# Editing a minibinder against Elongin-C

The target is Elongin-C from Hexamita inflata.

Target sequence: MFGPSAISLKQIFPYDIDIYDEDYIRLMSADGYTFVINKRASIQSNYLKLSQKKQYDLPFSKAVLEVVVKYLYYKLRWSVGVIQNGAIEVAQFPPIPENIAMDVAKASIFLEL

Starting binder: SEFNKKAIIIFLILIFFAPSKIAKELFKILETAKSYEEYLKRMLKLVEEKGKKGEVSPEKTKAIKNYIKKKLKEQ

Modelled complex:
């Protein structure tokens, strides 16, 4: 049911990125929370990729952005080798609270995930 | 609300493979389907149509169709 390799938001964010000169960007939720993400994860969103900004004020709640950020890293991790032998071979994505499911879907469209 | 929990996961997996214009059509199905079975059947039909038009590669089309068919059998 859950993916065993789900990425923790805290493990990646402000001071634990030890990959050379990796750029990061800041995503600010509508309710005032800040997510700092690796640029390589951000370019999994066509909206973030093309905008090239360092900081975004997004019209999504903290809860929705938590899922979006997890999805960006999920996509980055599985960008190679997703289909093997005619089957989809990715870890399962973590459960999404039902009360935000449609908001997550709307965010995915807005951000072109 | 069990429908929304299952459907959103499948939606996110499918848009992983889909161009952004197809993702909007998938979102419309998610938004308008009245049951999980209807949702899956409409998703399957859309993917088949896009595969025939060459808008989704044969490899992706086959994998996505197999994934959706598997989900249909699980219910």
């Amino acid at each position: 049911m859950f993916g065993p390799s789900a990425i923790s938001l805290k493990q990646i964010f402000p001071y634990d990125i030890d990959i050379y000169d990796e750029d990061y960007i800041r995503l600010m939720s509508a309710d005032g929370y800040t997510f700092v993400i690796n640029k390589r994860a951000s370019i999994q969103s066509n909206y973030l990729k093309l905008s090239q900004k360092k900081q975004y004020d997004l019209p999504f709640s903290k809860a929705v952005l938590e899922v979006v950020v997890k999805y960006l890293y999920y996509k980055l991790r599985w960008s190679v080798g997703v289909i093997q032998n005619g089957a989809i071979e990715v870890a399962q994505f973590p459960p999404i609270p039902e009360n935000i499911a449609m908001d997550v879907a709307k965010a995915s469209i807005f951000l072109e995930l | 609300s069990e429908f929304n929990k299952k459907a959103i996961i499948i939606f996110l997996i499918l848009i992983f493979f889909a161009p952004s214009k197809i993702a909007k059509e998938l979102f419309k199905i998610l938004e308008t389907a009245k049951s999980y079975e209807e949702y899956l059947k409409r998703m399957l039909k859309l993917v088949e149509e896009k595969g025939k038009k060459g808008e989704v590669s044969p490899e992706k089309t086959k994998a996505i169709k197999n994934y959706i068919k598997k989900k249909l059998k699980e219910q």

All structures and outcomes here are computed predictions, and none has been measured in an experiment.

## F16→M

Problem: Methionine replaces phenylalanine in the binder's first helix. How does this mutant compare with the starting design?

Solution: Predicted binding is stronger. F16 lies against target Y74, K75, W78 and V82, and its backbone hydrogen-bonds to Y71. M16 loses that bond but nestles among target Y71, Y74 and K75, while binder I13 gains Y74. A flexible chain may fit here better than a rigid ring. This mutant becomes the incumbent, the design on which edits are made.

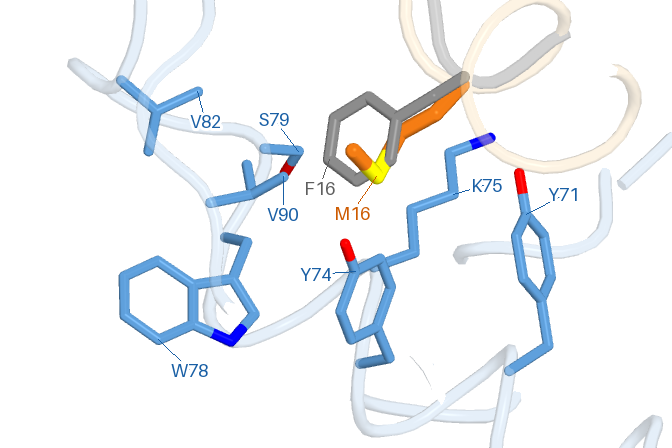
F16→M, with the old side chain gray, the new one orange, and target residues including Y71, Y74 and K75 blue. Here and below, any dashes link polar atoms that lie close in one sampled model; a bond that most other predictions lack is treated as absent in the text.

## F27→I

Problem: Can isoleucine stand in for phenylalanine in the binder's second helix?

Solution: Predicted affinity decreases sharply. Both side chains touch target M102, A105, K106 and I109, although binder I9 loses target F93 and binder I13 loses Y74. The broad ring probably covers the same neighbors more fully. F27 stays.

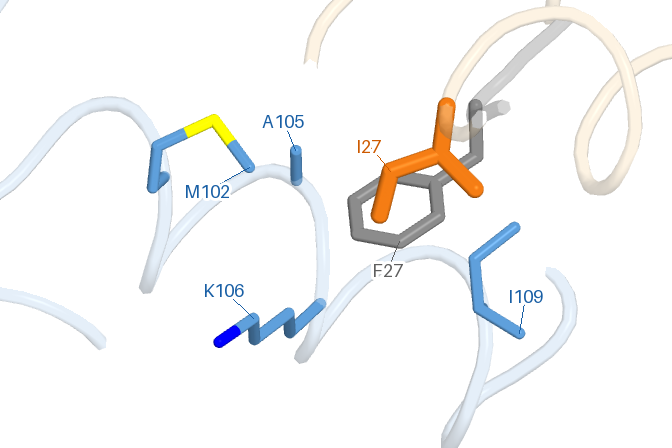
F27→I beside target M102, A105, K106 and I109.

## I15→V

Problem: Does removing a single carbon from binder I15, in helix 1, matter?

Solution: The edit is predicted to weaken binding. I15 only grazes target Y71, S108 and L113, and valine no longer reaches S108. Even this light contact may fill useful space, and the incumbent stands.

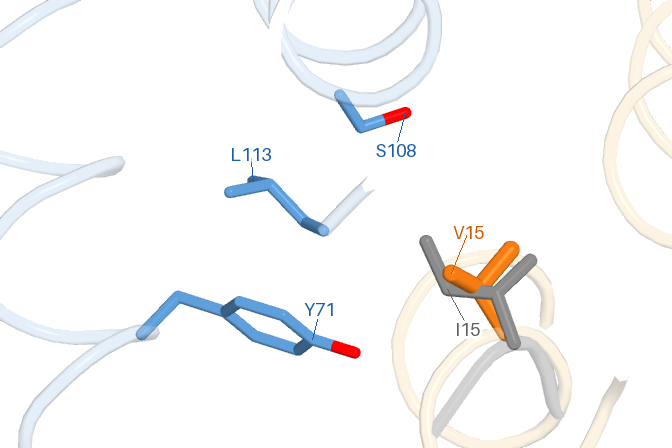
I15→V near target Y71, S108 and L113.

## Y67→N

Problem: What happens when a tyrosine in binder helix 4 becomes a small, polar asparagine?

Solution: The mutant is expected to be a weaker binder. Y67 rests against target I88, whereas N67 finds no lasting partner. Uncovering that hydrophobic loop residue is the likely cost. Y67 is kept.

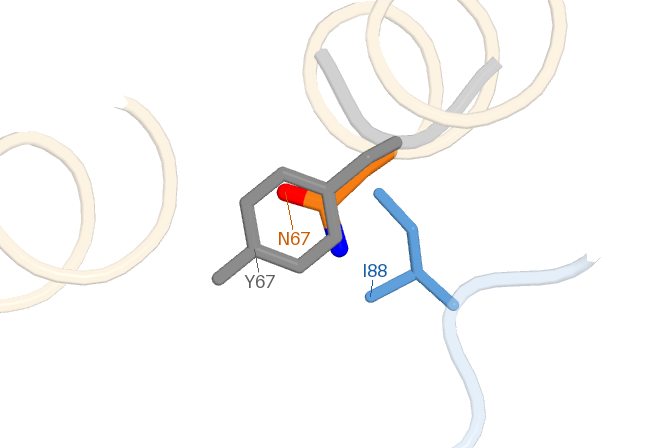
Y67→N with target I88.

## I13→E and K60→R

Problem: The binder takes a glutamate in helix 1 and swaps lysine for arginine in helix 4. How does the pair fare?

Solution: Predicted binding is much weaker, and neither edit is kept. Binder position 13 trades packing against target Y74 for a hydrogen bond to the F93 backbone, and R60 meets target I83 more fully than lysine does. However, binder I8, I9 and L30 lose target V104, F93 and M102, respectively. Placing a charge among hydrophobic groups may cost more than the bond repays, but this mutant cannot separate the edits.

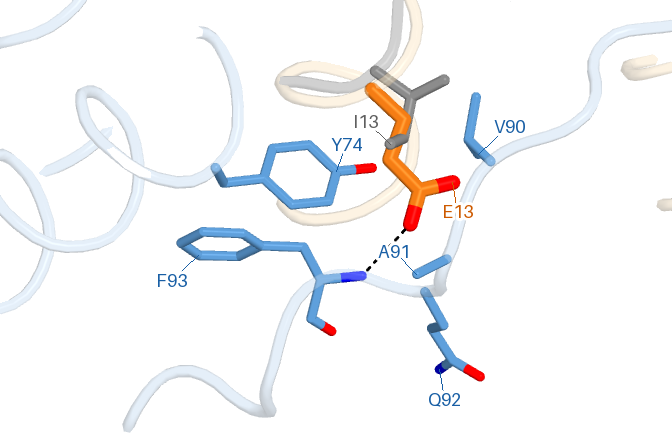
I13→E among target Y74, V90 and F93.

## I8→V

Problem: What does shortening binder I8, in helix 1, do?

Solution: The edit is predicted to be harmless, with no clear gain. V8 keeps target A101 and A105 but gives up I96 and V104, while binder F11 picks up target I109, perhaps compensating. The incumbent retains I8.

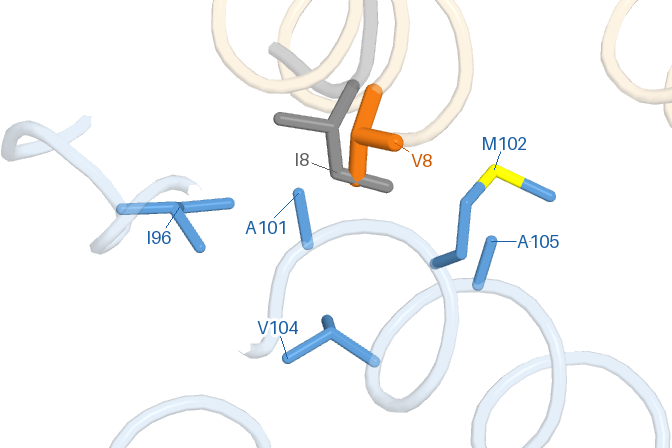
I8→V beside target I96, A101, V104 and A105.

## A23→L and E59→P

Problem: Suppose binder helix 2 gains a leucine and helix 4 a proline. What follows?

Solution: The pair is predicted to be very harmful and is dropped. Where A23 skims target I109, L23 presses against I109 and E112. But P59 loses the glutamate's contact with target I83, and binder I9 parts from target F93 and I96. Proline may disturb its helix, or leucine may shift the binder's seating.

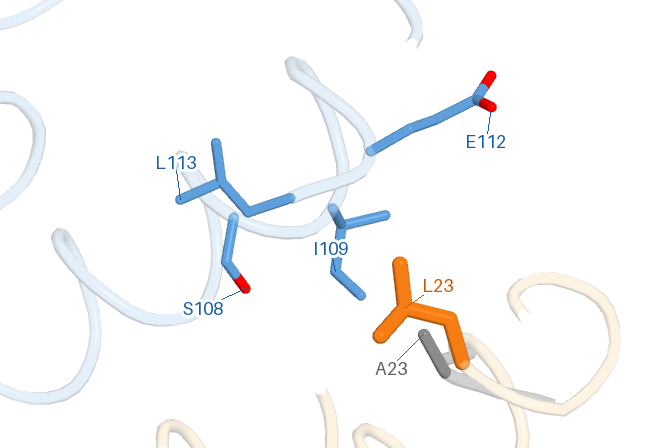
A23→L near target I109 and E112.

## I13→A

Problem: How does the binder respond when I13, in helix 1, alone becomes alanine?

Solution: Predicted affinity decreases greatly. A13 touches target V90 instead of Y74, and binder I8 and I9 lose target V104 and F93, as in the mutant carrying E13. Hydrophobic bulk here seems to help seat the whole helix. I13 remains.

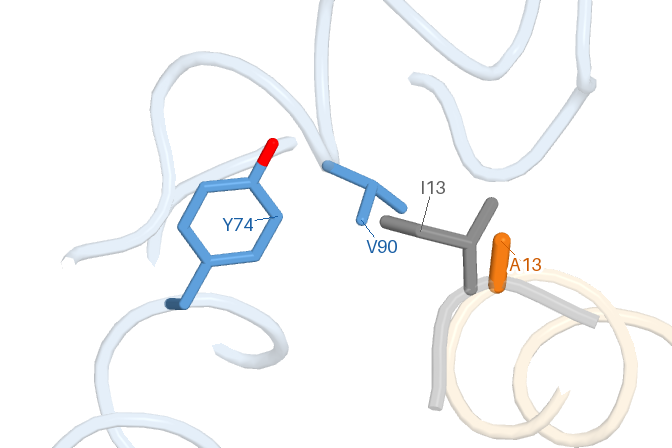
I13→A with target Y74 and V90.

## L12→I

Problem: Are leucine and its isomer interchangeable at position 12 of binder helix 1?

Solution: The swap is predicted to weaken binding severely. Both residues touch target Y71 and hydrogen-bond to it through their backbone. Only binder I13's contact with target Y74 disappears, as it also does with the tolerated I8→V, so the contacts do not explain the result. L12 stays.

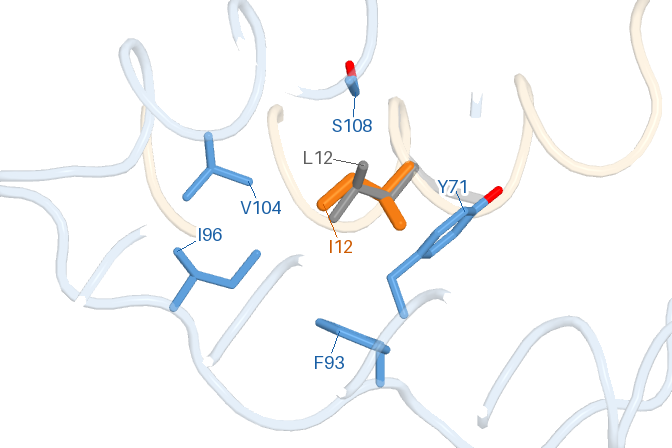
L12→I among target Y71, F93, I96, V104 and S108.

## A63→V

Problem: What comes of enlarging binder A63, in helix 4, to valine?

Solution: Predicted binding is weaker. A63 sits against target I83 and I88, while V63 leaves I83 and meets G86, A87 and I88. The branched side chain may fit this loop less comfortably, and the edit is set aside.

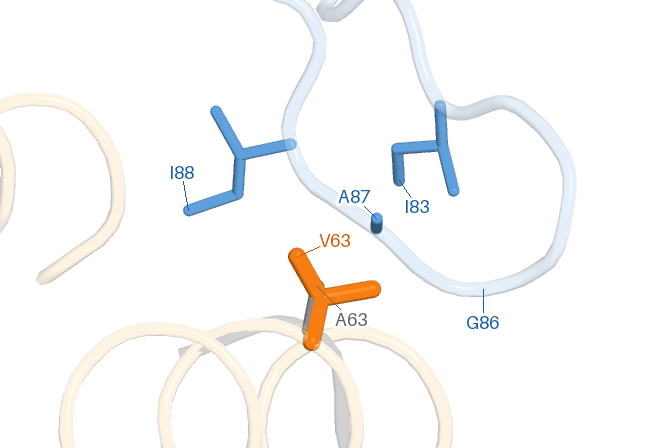
A63→V beside target I83, G86, A87 and I88.

## N66→M

Problem: Methionine replaces a polar asparagine in binder helix 4. Which way does the prediction move?

Solution: Predicted affinity is essentially unchanged. N66 hydrogen-bonds to the backbone of target G86, whereas M66 merely brushes G86 and A87. That bond may be worth little, since water can replace it. The incumbent keeps N66.

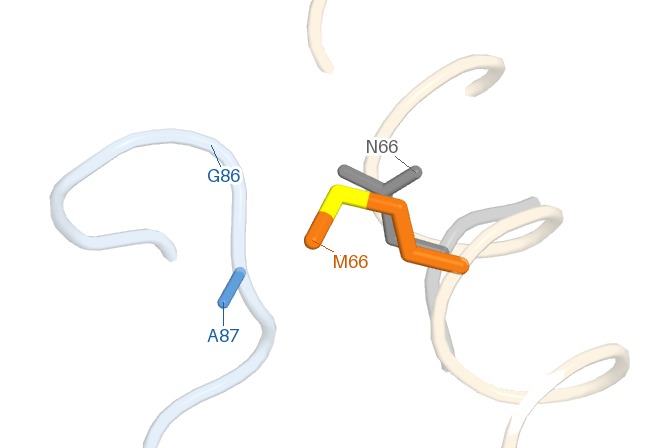
N66→M near target G86 and A87.

## N4→E

Problem: What does a negative charge near the start of binder helix 1 bring?

Solution: This mutant is expected to be a far weaker binder and is discarded. N4 lightly touches target E98 and A101, but the mutant cannot be placed reliably on the target. Repulsion from E98 is plausible, though no dependable contacts confirm it.

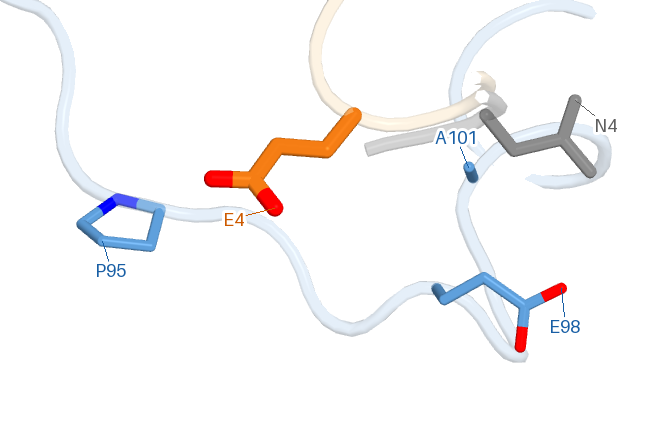
N4→E laid onto the incumbent's pose, with target P95, E98 and A101.

## I8→F

Problem: How does an aromatic ring fare at position 8 of binder helix 1?

Solution: It is predicted to be highly harmful. I8 fits among target I96, A101, V104 and A105, and with F8 no trustworthy bound arrangement emerges. Since valine is tolerated, the site probably has an upper size limit. I8 is retained.

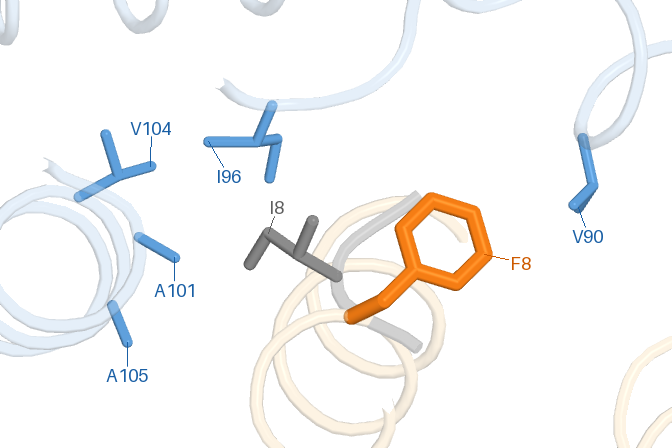
I8→F with target I96, A101, V104 and A105.

## F11→Y and L12→M

Problem: Neighbors in binder helix 1 become tyrosine and methionine. What is their joint effect?

Solution: Predicted binding stays about level, and the incumbent holds. Y11 keeps target A105 and adds a hydrogen bond to S108. M12 preserves the interactions with target Y71 and reaches V104, while binder I8 loses V104 and binder I13 loses Y74. Gains and losses may cancel. Unlike isoleucine, methionine and leucine do not branch next to the backbone, which may suit position 12.

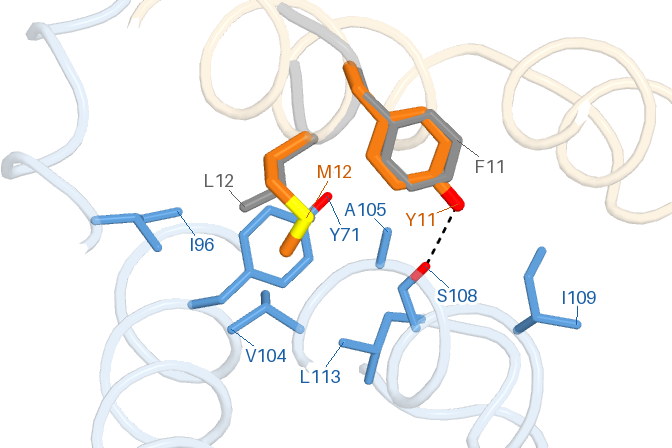
F11→Y and L12→M beside target Y71, V104, A105 and S108.

## M16→Y

Problem: What if the incumbent's M16, in helix 1, becomes tyrosine?

Solution: Predicted affinity decreases steeply. Y16 keeps target K75 and hydrogen-bonds to the W78 backbone, but abandons Y71 and Y74. Binder I9 also loses target F93. The new bond apparently cannot replace methionine's snug fit, and M16 stays.

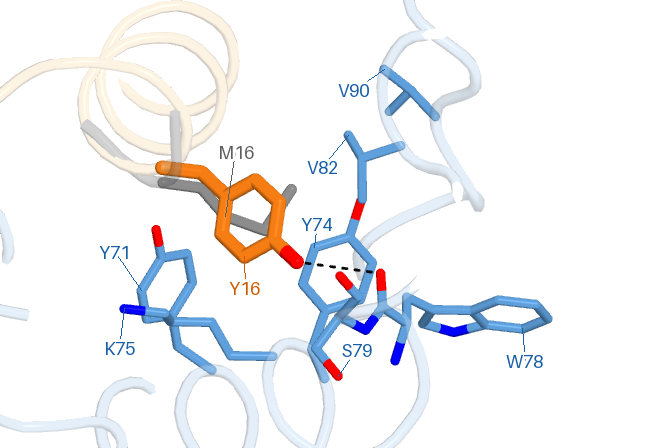
M16→Y among target Y71, Y74, K75 and W78.

## M16→E and I64→Y

Problem: Glutamate enters binder helix 1 as tyrosine enters helix 4. What results?

Solution: The pair is predicted to weaken binding greatly and is not kept. In the incumbent, M16 meets target Y71, Y74 and K75, and binder I64 just reaches target I88. The mutant's placement is too uncertain to give contacts. A partly buried charge or a crowding ring could be responsible.

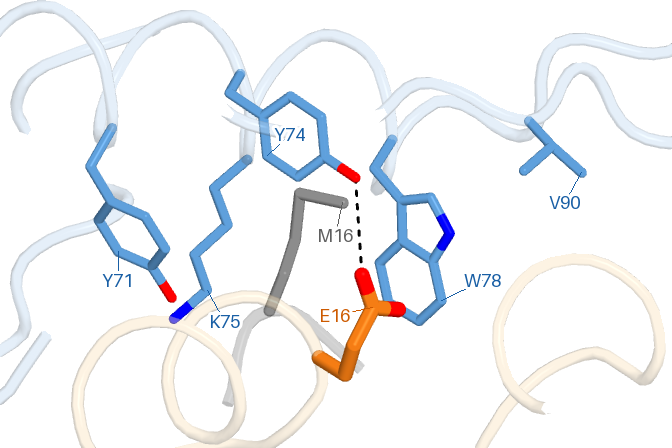
M16→E with target Y71, Y74, K75 and W78.

## N4→V and S20→F

Problem: Polar residues in binder helices 1 and 2 become valine and phenylalanine. How does this mutant compare?

Solution: Predicted affinity increases, and the mutant becomes the incumbent. N4 only grazes target E98 and A101, whereas V4 settles against E98. S20 hardly reaches target E112, whereas F20 lies across I109 and E112. Fuller packing at the edges of the interface is a likely reason, though neither edit can be credited alone.

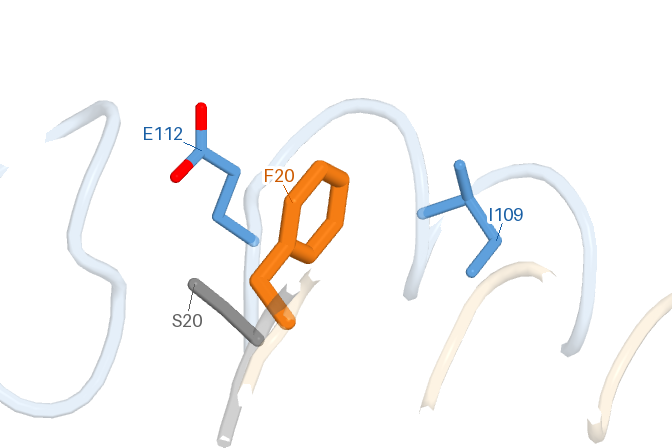
S20→F beside target I109 and E112.

## I8→V and A63→G

Problem: On the new incumbent, side chains shrink in helices 1 and 4. What changes?

Solution: The pair is predicted to be roughly neutral and is not carried forward. V8 keeps target A101 and A105 but loses I96, and G63 only skirts target I83, where alanine rests firmly. Binder F11 gains target I109 and binder M16 gains S79, among other shifts that may offset the losses.

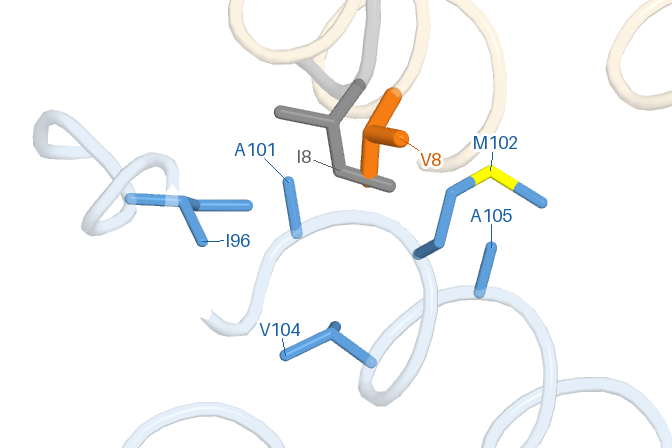
I8→V near target I96, A101 and A105.

## The resulting design

The best design overall carries N4→V, F16→M and S20→F. It is expected to be a stronger binder than the starting design, and its interface is modelled with confidence.

Final binder: SEFVKKAIIIFLILIMFAPFKIAKELFKILETAKSYEEYLKRMLKLVEEKGKKGEVSPEKTKAIKNYIKKKLKEQ

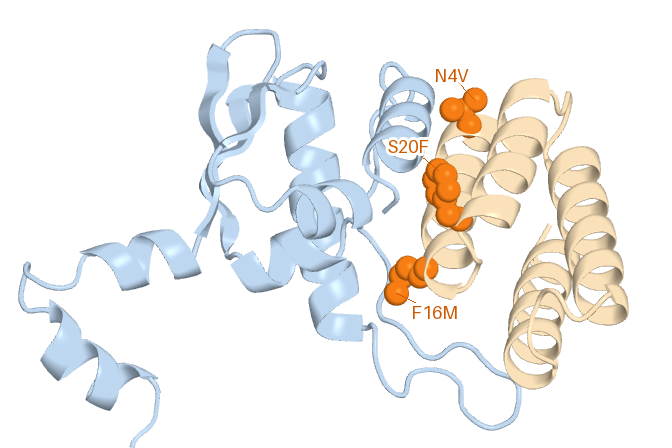
The whole complex, with the target pale blue, the binder pale orange and the side chains changed from the start as orange spheres.

## What this target wants from a binder

The predictions favor a closely fitted hydrophobic face on binder helix 1. Position 8 takes isoleucine or valine against target A101 and A105. Position 12 suits leucine, or possibly methionine, at target Y71, and positions 13 and 15 favor isoleucine. Position 16 prefers flexible methionine to either ring tried. Binder I9's contact with target F93 looks worth preserving, since every mutant that loses it has much weaker predicted binding.

In helix 2, the predictions favor aromatic F27 across target M102, A105, K106 and I109, and they favor F20 when paired with V4 in helix 1. In helix 4, they favor Y67 against target I88 and a small residue at position 63.

They argue against a ring at binder position 8, isoleucine at 12 or 27, and glutamate at 4. Glutamate at 13 or 16 and the L23–P59 combination are also suspect, on evidence from paired edits only. No mutant that gains a hydrogen bond improves predicted affinity, so the shape of the nonpolar side chains appears to matter most.